The target is a response regulator transcription factor from Actinomycetes, or possibly a single domain of it.

Target sequence: MGAGRRVIDPELAMSAWEIGDNPLTRREVEVLGLVAAGAETGQIATATNLSVGTVRNYLTTIVNKLGARNRIDALRTARENGWL

The binder is an antibody Fv, with its heavy chain (HC) and light chain (LC) each numbered sequentially as shown.

Starting design: VH: QVQLVQSGGEVKKPGASVKVSCKASGYTFTSHAISWVRQAPGQGLEWMGWINPRNGNTNYEQKFQGRVTMTTDTSTGTAYMELRSLTSDDTAVYYCARGGEVGRYILFGYGMDVWGQGTTVTVSS VL: DIQLTQSPDSLAVSLGERATINCKSSQSRDDSSRGRPIIAWYQQKPGQPPKLLIYWLVLRASGVPDRFSGSGSGTDFTLTISSLQAEDVAVYYCQQLYDGIITFGGGTKVDIK

Computed backbone of the complex, before any changes:
Amino acid sequence: MGAGRRVIDPELAMSAWEIGDNPLTRREVEVLGLVAAGAETGQIATATNLSVGTVRNYLTTIVNKLGARNRIDALRTARENGWL
Amino acid sequence: QVQLVQSGGEVKKPGASVKVSCKASGYTFTSHAISWVRQAPGQGLEWMGWINPRNGNTNYEQKFQGRVTMTTDTSTGTAYMELRSLTSDDTAVYYCARGGEVGRYILFGYGMDVWGQGTTVTVSS
Amino acid sequence: DIQLTQSPDSLAVSLGERATINCKSSQSRDDSSRGRPIIAWYQQKPGQPPKLLIYWLVLRASGVPDRFSGSGSGTDFTLTISSLQAEDVAVYYCQQLYDGIITFGGGTKVDIK
Repeated sequence: MGAGRRVIDPELAMSAWEIGDNPLTRREVEVLGLVAAGAETGQIATATNLSVGTVRNYLTTIVNKLGARNRIDALRTARENGWL
Repeated sequence: QVQLVQSGGEVKKPGASVKVSCKASGYTFTSHAISWVRQAPGQGLEWMGWINPRNGNTNYEQKFQGRVTMTTDTSTGTAYMELRSLTSDDTAVYYCARGGEVGRYILFGYGMDVWGQGTTVTVSS
Repeated sequence: DIQLTQSPDSLAVSLGERATINCKSSQSRDDSSRGRPIIAWYQQKPGQPPKLLIYWLVLRASGVPDRFSGSGSGTDFTLTISSLQAEDVAVYYCQQLYDGIITFGGGTKVDIK
């Protein structure tokens, strides 16, 4: 491996994502997908048939799992890694 | 501007096959699944299946298993639906529709947001 | 098999009044063992393809007026048009996704009274 050179090959990244573990569960992907659609927490709760408190817990878990600062950062991170 | 443009109408005899094309433009073709939906005269909508253009995976409604083949050509951004062994019950307008954002999972919650204009297939003796 | 029953078959509503269309799934949105139904609503005018109105139960598609709203829980879902306009004369379809399968309701024709 050349330590001073890094090339991100989209085909290689896609293969890694297809093979490797996705840190997000299907439920978490759905919740984050609703964030991507611009849904407010109440709309997410209704769409997923969850309480607002549960949705908030999901979002906190997603943010923590991804090492993100907030839900927008989590969304960007998930997209960049193919988890969404 | 996102568009799906379908091939022209066709008249077929029972027992024949039909292959309908659906050319996508205005977006990255592999970013969304393509569904095929038909509508017989005076009837409601009937989902036939979807295809994931990123990997070619399909999911067909049980009624059409064995008679339908859905494919894509990513170099032209075109989806195809072939229906074999036609009967008069297959007379319908056939639509392609974009839906289900493709990633690790297909997120069908987004619905089918763009539809082709429809292709009328008439099966008569 | 998952069934999606839409009611009424037809509905006549005066301009400016509320139209309510119901859709009932044979499977609960709460059945976590098989996933959850995801609901969308479509409008179709004669000679046109369907147009997406509501997705993920409650979200309006781009360009859809705010008089259209979706709601529901369990097996019962509703499309509401809060103040019917002349251009809303159409057939409306609910759609669910459950376990990788898409199912449409039978449709509701909405007319001006």

The target site is largely helical, taking in parts of R26 to A37 and Q43 to A47, along with loop residues and the C-terminal G82, W83 and L84. All structures and outcomes described here are computed predictions, not experimental findings.

## Mutant 1: LC 56 and 57

Introducing LC W56S and L57I into the binder decreases its predicted affinity for the target. CDR-L2 gives up a large aromatic ring and gains a β-branched neighbour. Neither this mutant nor the starting design can be placed reliably on the target, so no particular contact can be blamed.

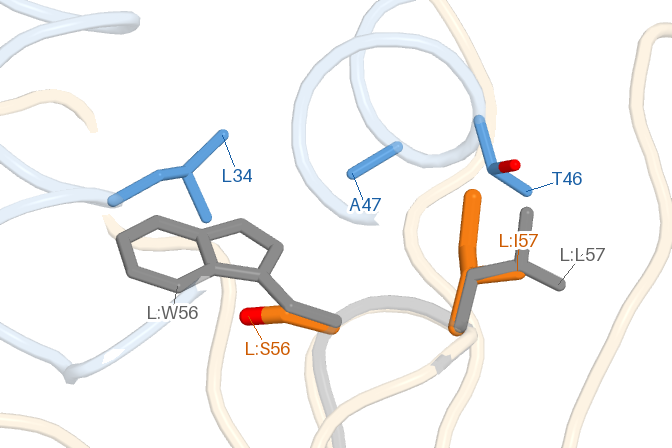
LC W56S and L57I near target L34, T46 and A47, with old side chains gray, new ones orange and target residues blue. These views use one predicted model apiece and draw its polar contacts as dashes; the text follows the consensus of the predictions, so the two can differ.

## Mutant 2: HC 110 and LC 55

HC Y110S with LC Y55L weakens predicted binding. Two tyrosines go, one in CDR-H3 and one in the LC framework. The loss of aromatic surface may matter, but the binding geometry remains uncertain.

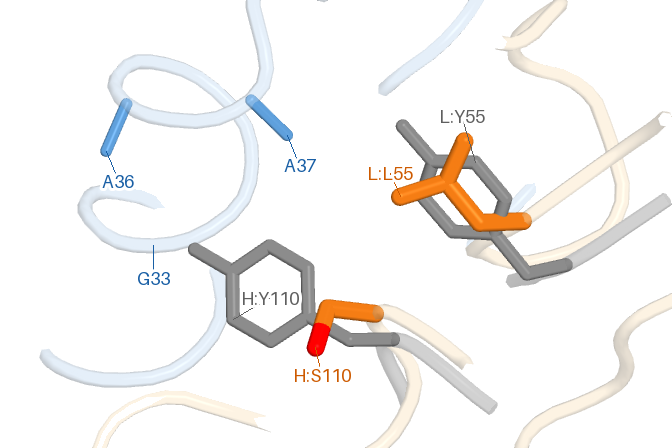
HC Y110S and LC Y55L beside target G33, A36 and A37.

## Mutant 3: LC 29

In the LC R29L mutant, modelled recognition of the target is poorer than in the starting design. A hydrophobic side chain replaces a positive charge in CDR-L1, and there is no dependable complex to explain the cost.

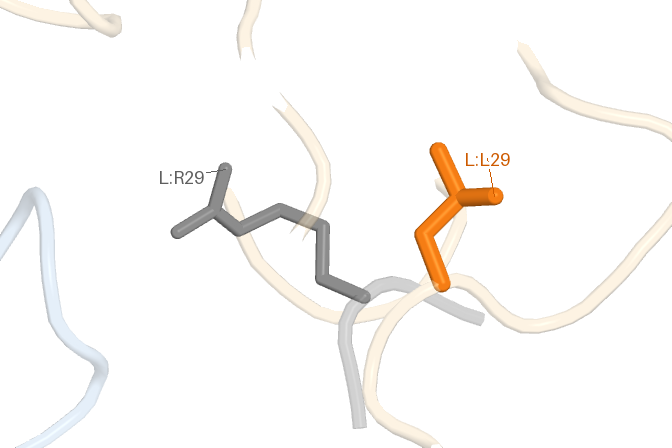
LC R29L, with no target residue near enough to draw.

## Mutant 4: HC 54 and LC 59

Introducing HC R54D and LC L59F lowers the computed affinity. One reverses a charge in CDR-H2, and the other enlarges a hydrophobic side chain in CDR-L2. The binding mode is still unresolved, and either could be responsible.

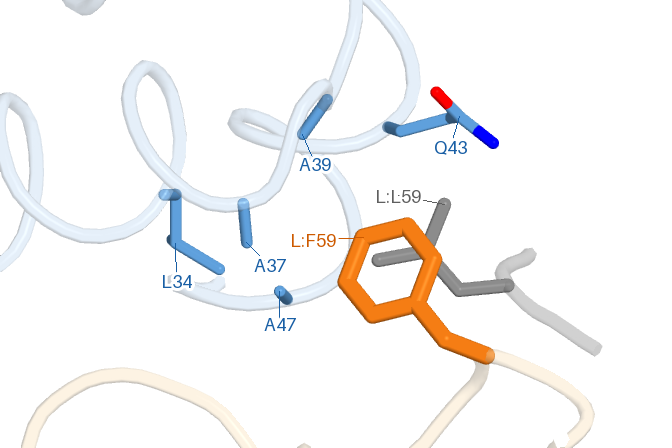
LC L59F among target L34, A37, A39, Q43 and A47.

## Mutant 5: HC 105 and LC 38

HC Y105F with LC I38L is predicted to weaken binding. Both are conservative, removing a hydroxyl from CDR-H3 and moving a methyl branch in CDR-L1. No trustworthy contacts account for the result.

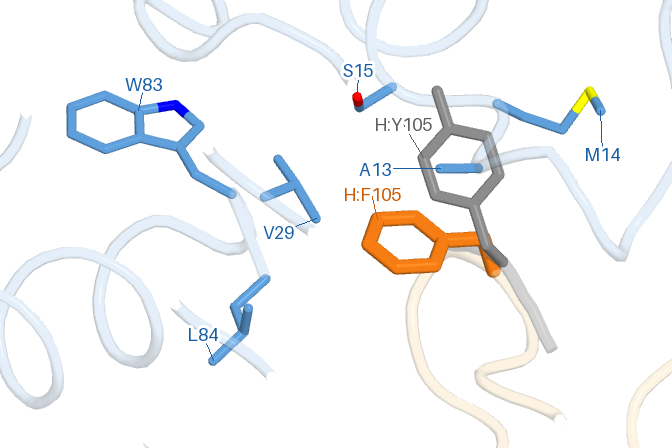
HC Y105F with target residues including V29, W83 and L84.

## Mutant 6: LC 56

With LC W56M, predicted recognition falls below that of the starting design. The placement is again uncertain, but this single mutation suggests that tryptophan's broad, rigid ring suits this CDR-L2 position better than a flexible hydrophobic chain.

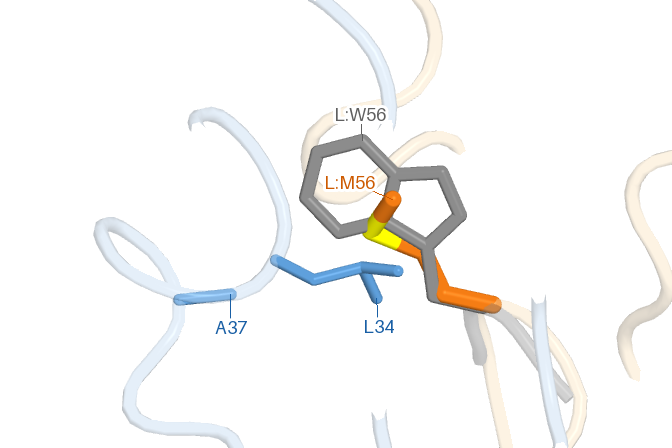
LC W56M near target L34 and A37.

## Mutant 7: HC 54 and LC 59

Introducing HC R54N and LC L59P reduces the expected affinity. CDR-H2 loses a charge, while proline constrains the CDR-L2 backbone. Without a settled complex, neither explanation can be preferred.

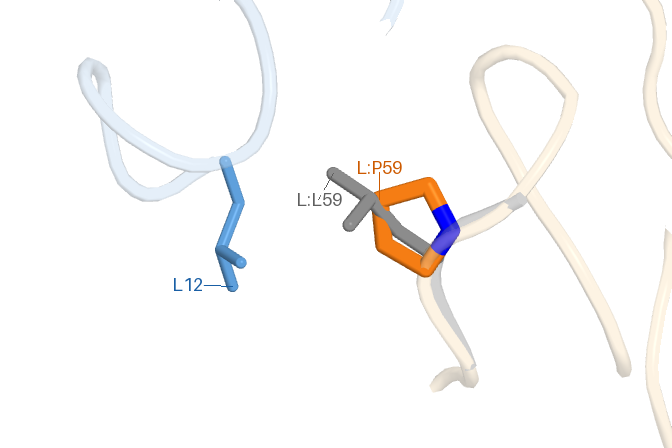
LC L59P near target L12.

## Mutant 8: LC 38 and 56

LC I38S with W56F weakens modelled binding. Both shrink nonpolar side chains, in CDR-L1 and CDR-L2 respectively. Poorer packing is plausible, although no reliable geometry confirms it.

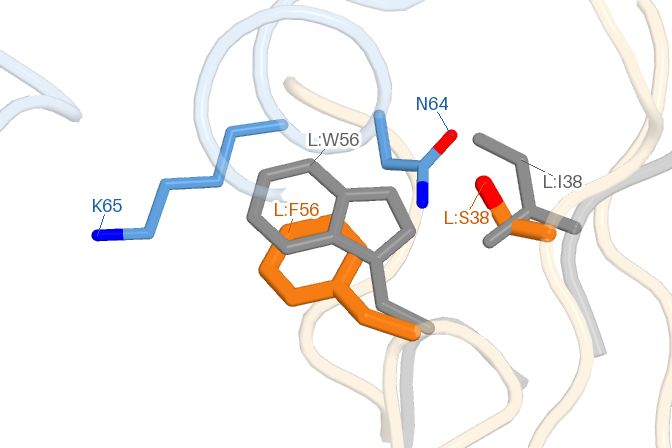
LC W56F and I38S with target N64 and K65.

## Mutant 9: HC 105 and LC 57

In the mutant carrying HC Y105S and LC L57W, computed recognition is poorer than in the starting design, which remains the best design so far. CDR-H3 loses a ring and CDR-L2 gains one, but their contacts are too uncertain to interpret.

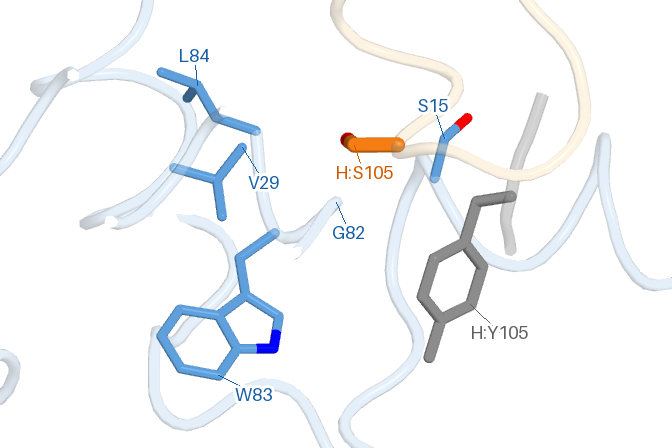
HC Y105S with target S15, V29, G82, W83 and L84.

## Mutant 10: HC 104 and LC 100

Introducing HC R104V and LC G100D increases predicted affinity. The binder now takes a well-defined position, with HC V104 of CDR-H3 resting against target W83 and L84. A compact hydrophobic side chain probably suits these nonpolar partners better than a long, charged arginine. LC D100, in CDR-L3, makes no persistent target contact, though an indirect contribution cannot be excluded. Both mutations are carried forward.

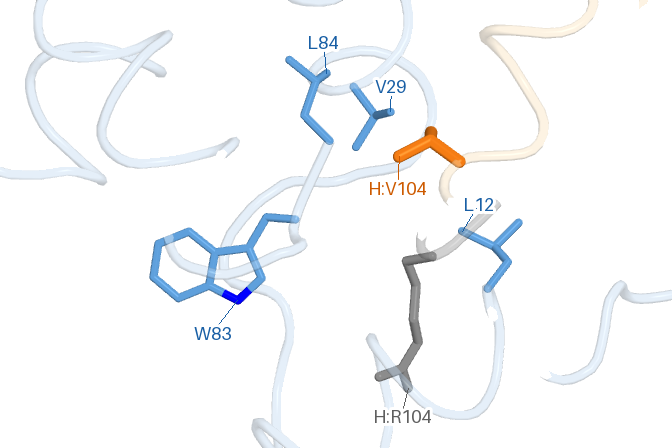
HC R104V with target L12, V29, W83 and L84.

## Mutant 11: HC 104 and 110

HC V104I with Y110L weakens predicted binding relative to mutant 10. Beforehand, HC V104 meets target W83 and L84, and HC Y110 lies against target A37. Afterwards, the complex is no longer well defined. The extra carbon of isoleucine may crowd its site, or leucine may be a poor substitute for a flat ring. Neither is kept.

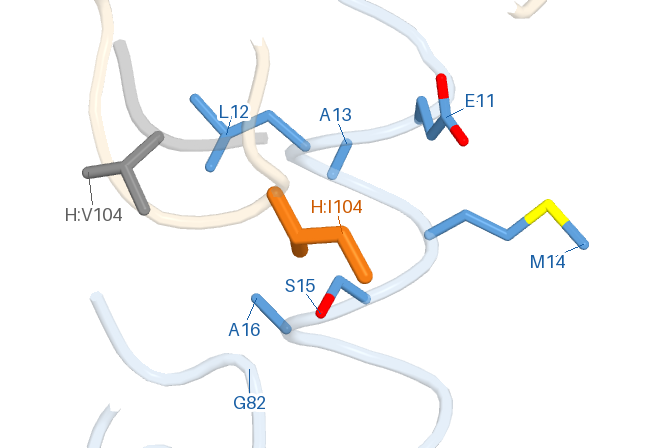
HC V104I overlaid on the earlier complex, with target E11 to A16 and G82.

## Mutant 12: HC 99 and 101

With HC G99S and E101Q, predicted recognition is greatly improved over the best design so far. Neither CDR-H3 position holds a steady target contact before or after, but the binder shifts. HC V104 gains packing against target N22 and backbone-to-backbone hydrogen bonds with target G82 and W83. Meanwhile, LC R36 loses a salt bridge to target E30, and LC W56 and L57 lose contact with target A37 and T46, respectively.

Replacing a flexible glycine and removing a negative charge may favor a loop shape that pairs with the target's C-terminal backbone. The two contributions cannot be separated, and both mutations are retained.

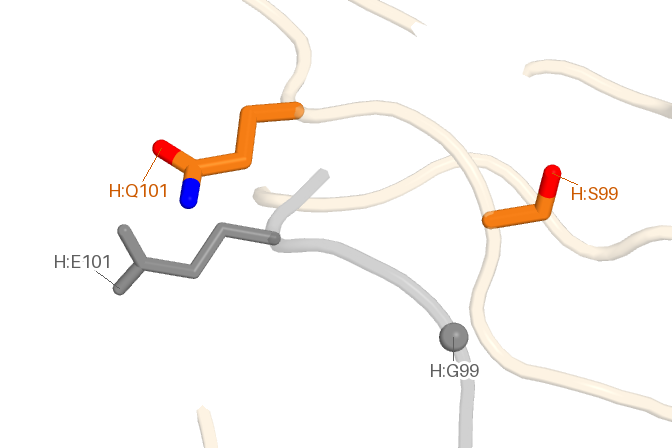
HC G99S and E101Q, with no target residue within drawing range.

## Mutant 13: HC 52 and 110

Introducing HC N52Y and Y110N sharply decreases computed affinity. In mutant 12, HC Y110 lies on target G33 and hydrogen-bonds to its backbone, while HC N52 in CDR-H2 has no stable target partner. The new mutant has no dependable placement. Glycine leaves a helix surface open to a ring, and asparagine is probably too short to cover it, though the added bulk at HC 52 could also interfere. Both mutations are dropped.

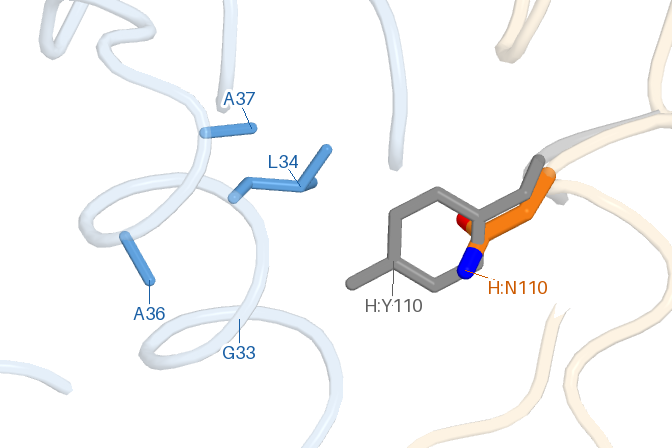
HC Y110N beside target G33, L34, A36 and A37.

## Mutant 14: LC 97

LC L97I improves predicted binding over mutant 12. Neither side chain at this CDR-L3 position consistently touches the target, but LC L57 regains its contact with target T46. The altered branching may adjust packing within the antibody and so reposition CDR-L2. This becomes the best design so far.

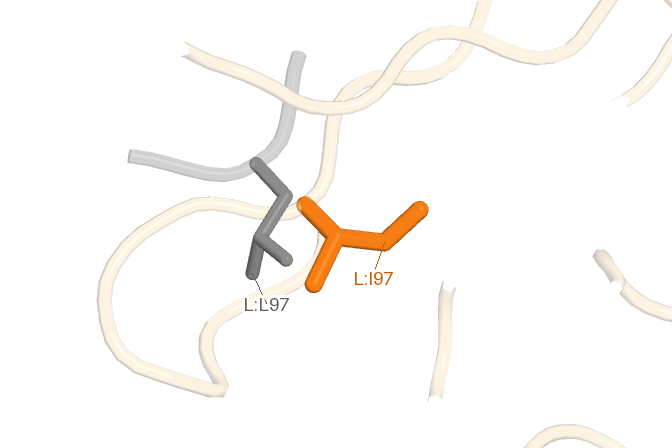
LC L97I, with no target residue close enough to show.

## Mutant 15: HC 107 and LC 36

In the mutant combining HC L107Y and LC R36T, modelled recognition is far poorer than in the best design so far. HC L107 in CDR-H3 contacts target V29 and E30, whereas tyrosine keeps only V29. In CDR-L1, LC 36 trades packing against target N49 for hydrogen bonds to target R27 and the T48 backbone.

The binder moves, and LC R29 gains hydrogen bonds to the backbone of target T46 and A47. However, HC V104 loses its backbone pairing and HC Y110 its packing against target G33. The new LC bonds apparently cannot repay these losses, and neither mutation is kept.

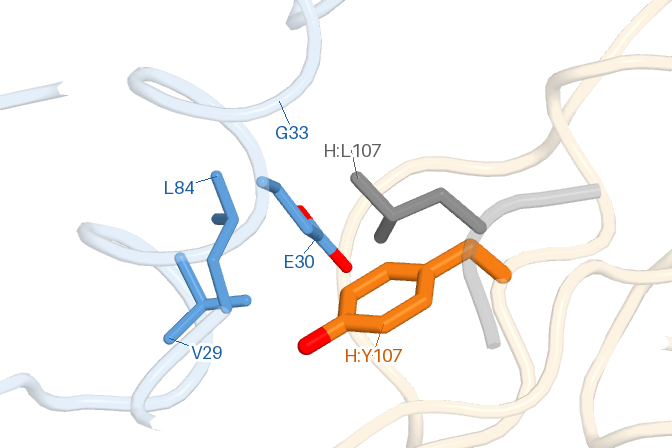
HC L107Y among target V29, E30, G33 and L84.

## Mutant 16: HC 103 and 105

Introducing HC G103P and Y105E greatly lowers predicted affinity relative to mutant 14. HC G103 only grazes target G82, W83 and L84, while proline presses against G82. HC Y105 spans target T25, R26 and V29, while glutamate meets target W17 instead.

In the shifted complex, LC R36 and L57 pick up target T48 and A47, respectively, but HC V104 loses target N22 and its backbone bonds to G82 and W83. Proline may distort CDR-H3, and glutamate probably cannot replace the ring's broad packing surface.

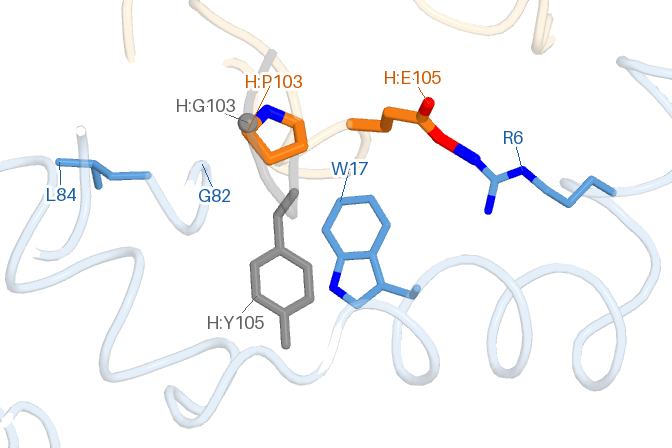
HC G103P and Y105E with target R6, W17, G82 and L84.

## The resulting interface

Mutant 14 is the best design overall, carrying HC G99S, E101Q and R104V with LC L97I and G100D. Its interface is confidently modelled, and its predicted binding is far better than that of the starting design.

Final design: VH: QVQLVQSGGEVKKPGASVKVSCKASGYTFTSHAISWVRQAPGQGLEWMGWINPRNGNTNYEQKFQGRVTMTTDTSTGTAYMELRSLTSDDTAVYYCARSGQVGVYILFGYGMDVWGQGTTVTVSS VL: DIQLTQSPDSLAVSLGERATINCKSSQSRDDSSRGRPIIAWYQQKPGQPPKLLIYWLVLRASGVPDRFSGSGSGTDFTLTISSLQAEDVAVYYCQQIYDDIITFGGGTKVDIK

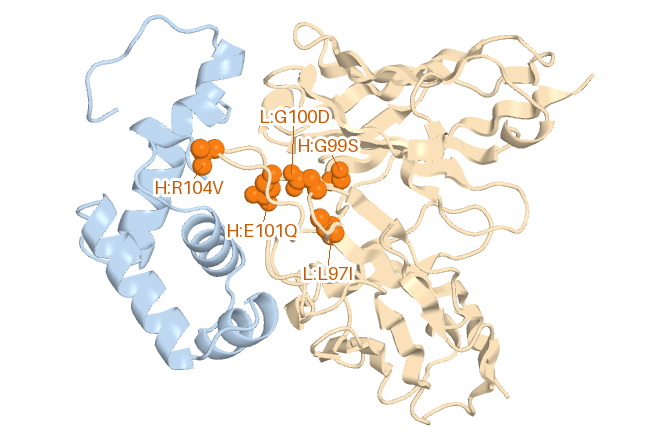
The whole final complex, with the target pale blue, the binder pale orange and side chains that differ from the start as orange spheres.

The predictions favor a CDR-H3 that pairs with the target's C-terminal backbone and covers the neighbouring helix. At HC 104, they favor a compact hydrophobic valine, which contacts target N22 and W83 and forms backbone hydrogen bonds with G82 and W83. Around it, the preferred design has an aromatic HC Y105 over target T25, R26 and V29, an aliphatic HC L107 against V29 and E30, and HC Y110 offering both packing and a hydrogen bond at G33. Most of these preferences rest on paired mutations and are therefore tentative.

The favored LC surface is mainly aromatic and aliphatic. LC Y55 meets target A37, the large ring of LC W56 covers target G33, L34 and A47, and LC L57, V58 and L59 line target A39, Q43 and T46. LC R36 adds packing against target N49. Positions without direct contacts also count, with isoleucine favored at LC 97 and the serine and glutamine pair at HC 99 and 101.

The predictions argue against shrinking the interface aromatics, and against changes that disturb the backbone pairing of HC V104, even when they add hydrogen bonds elsewhere.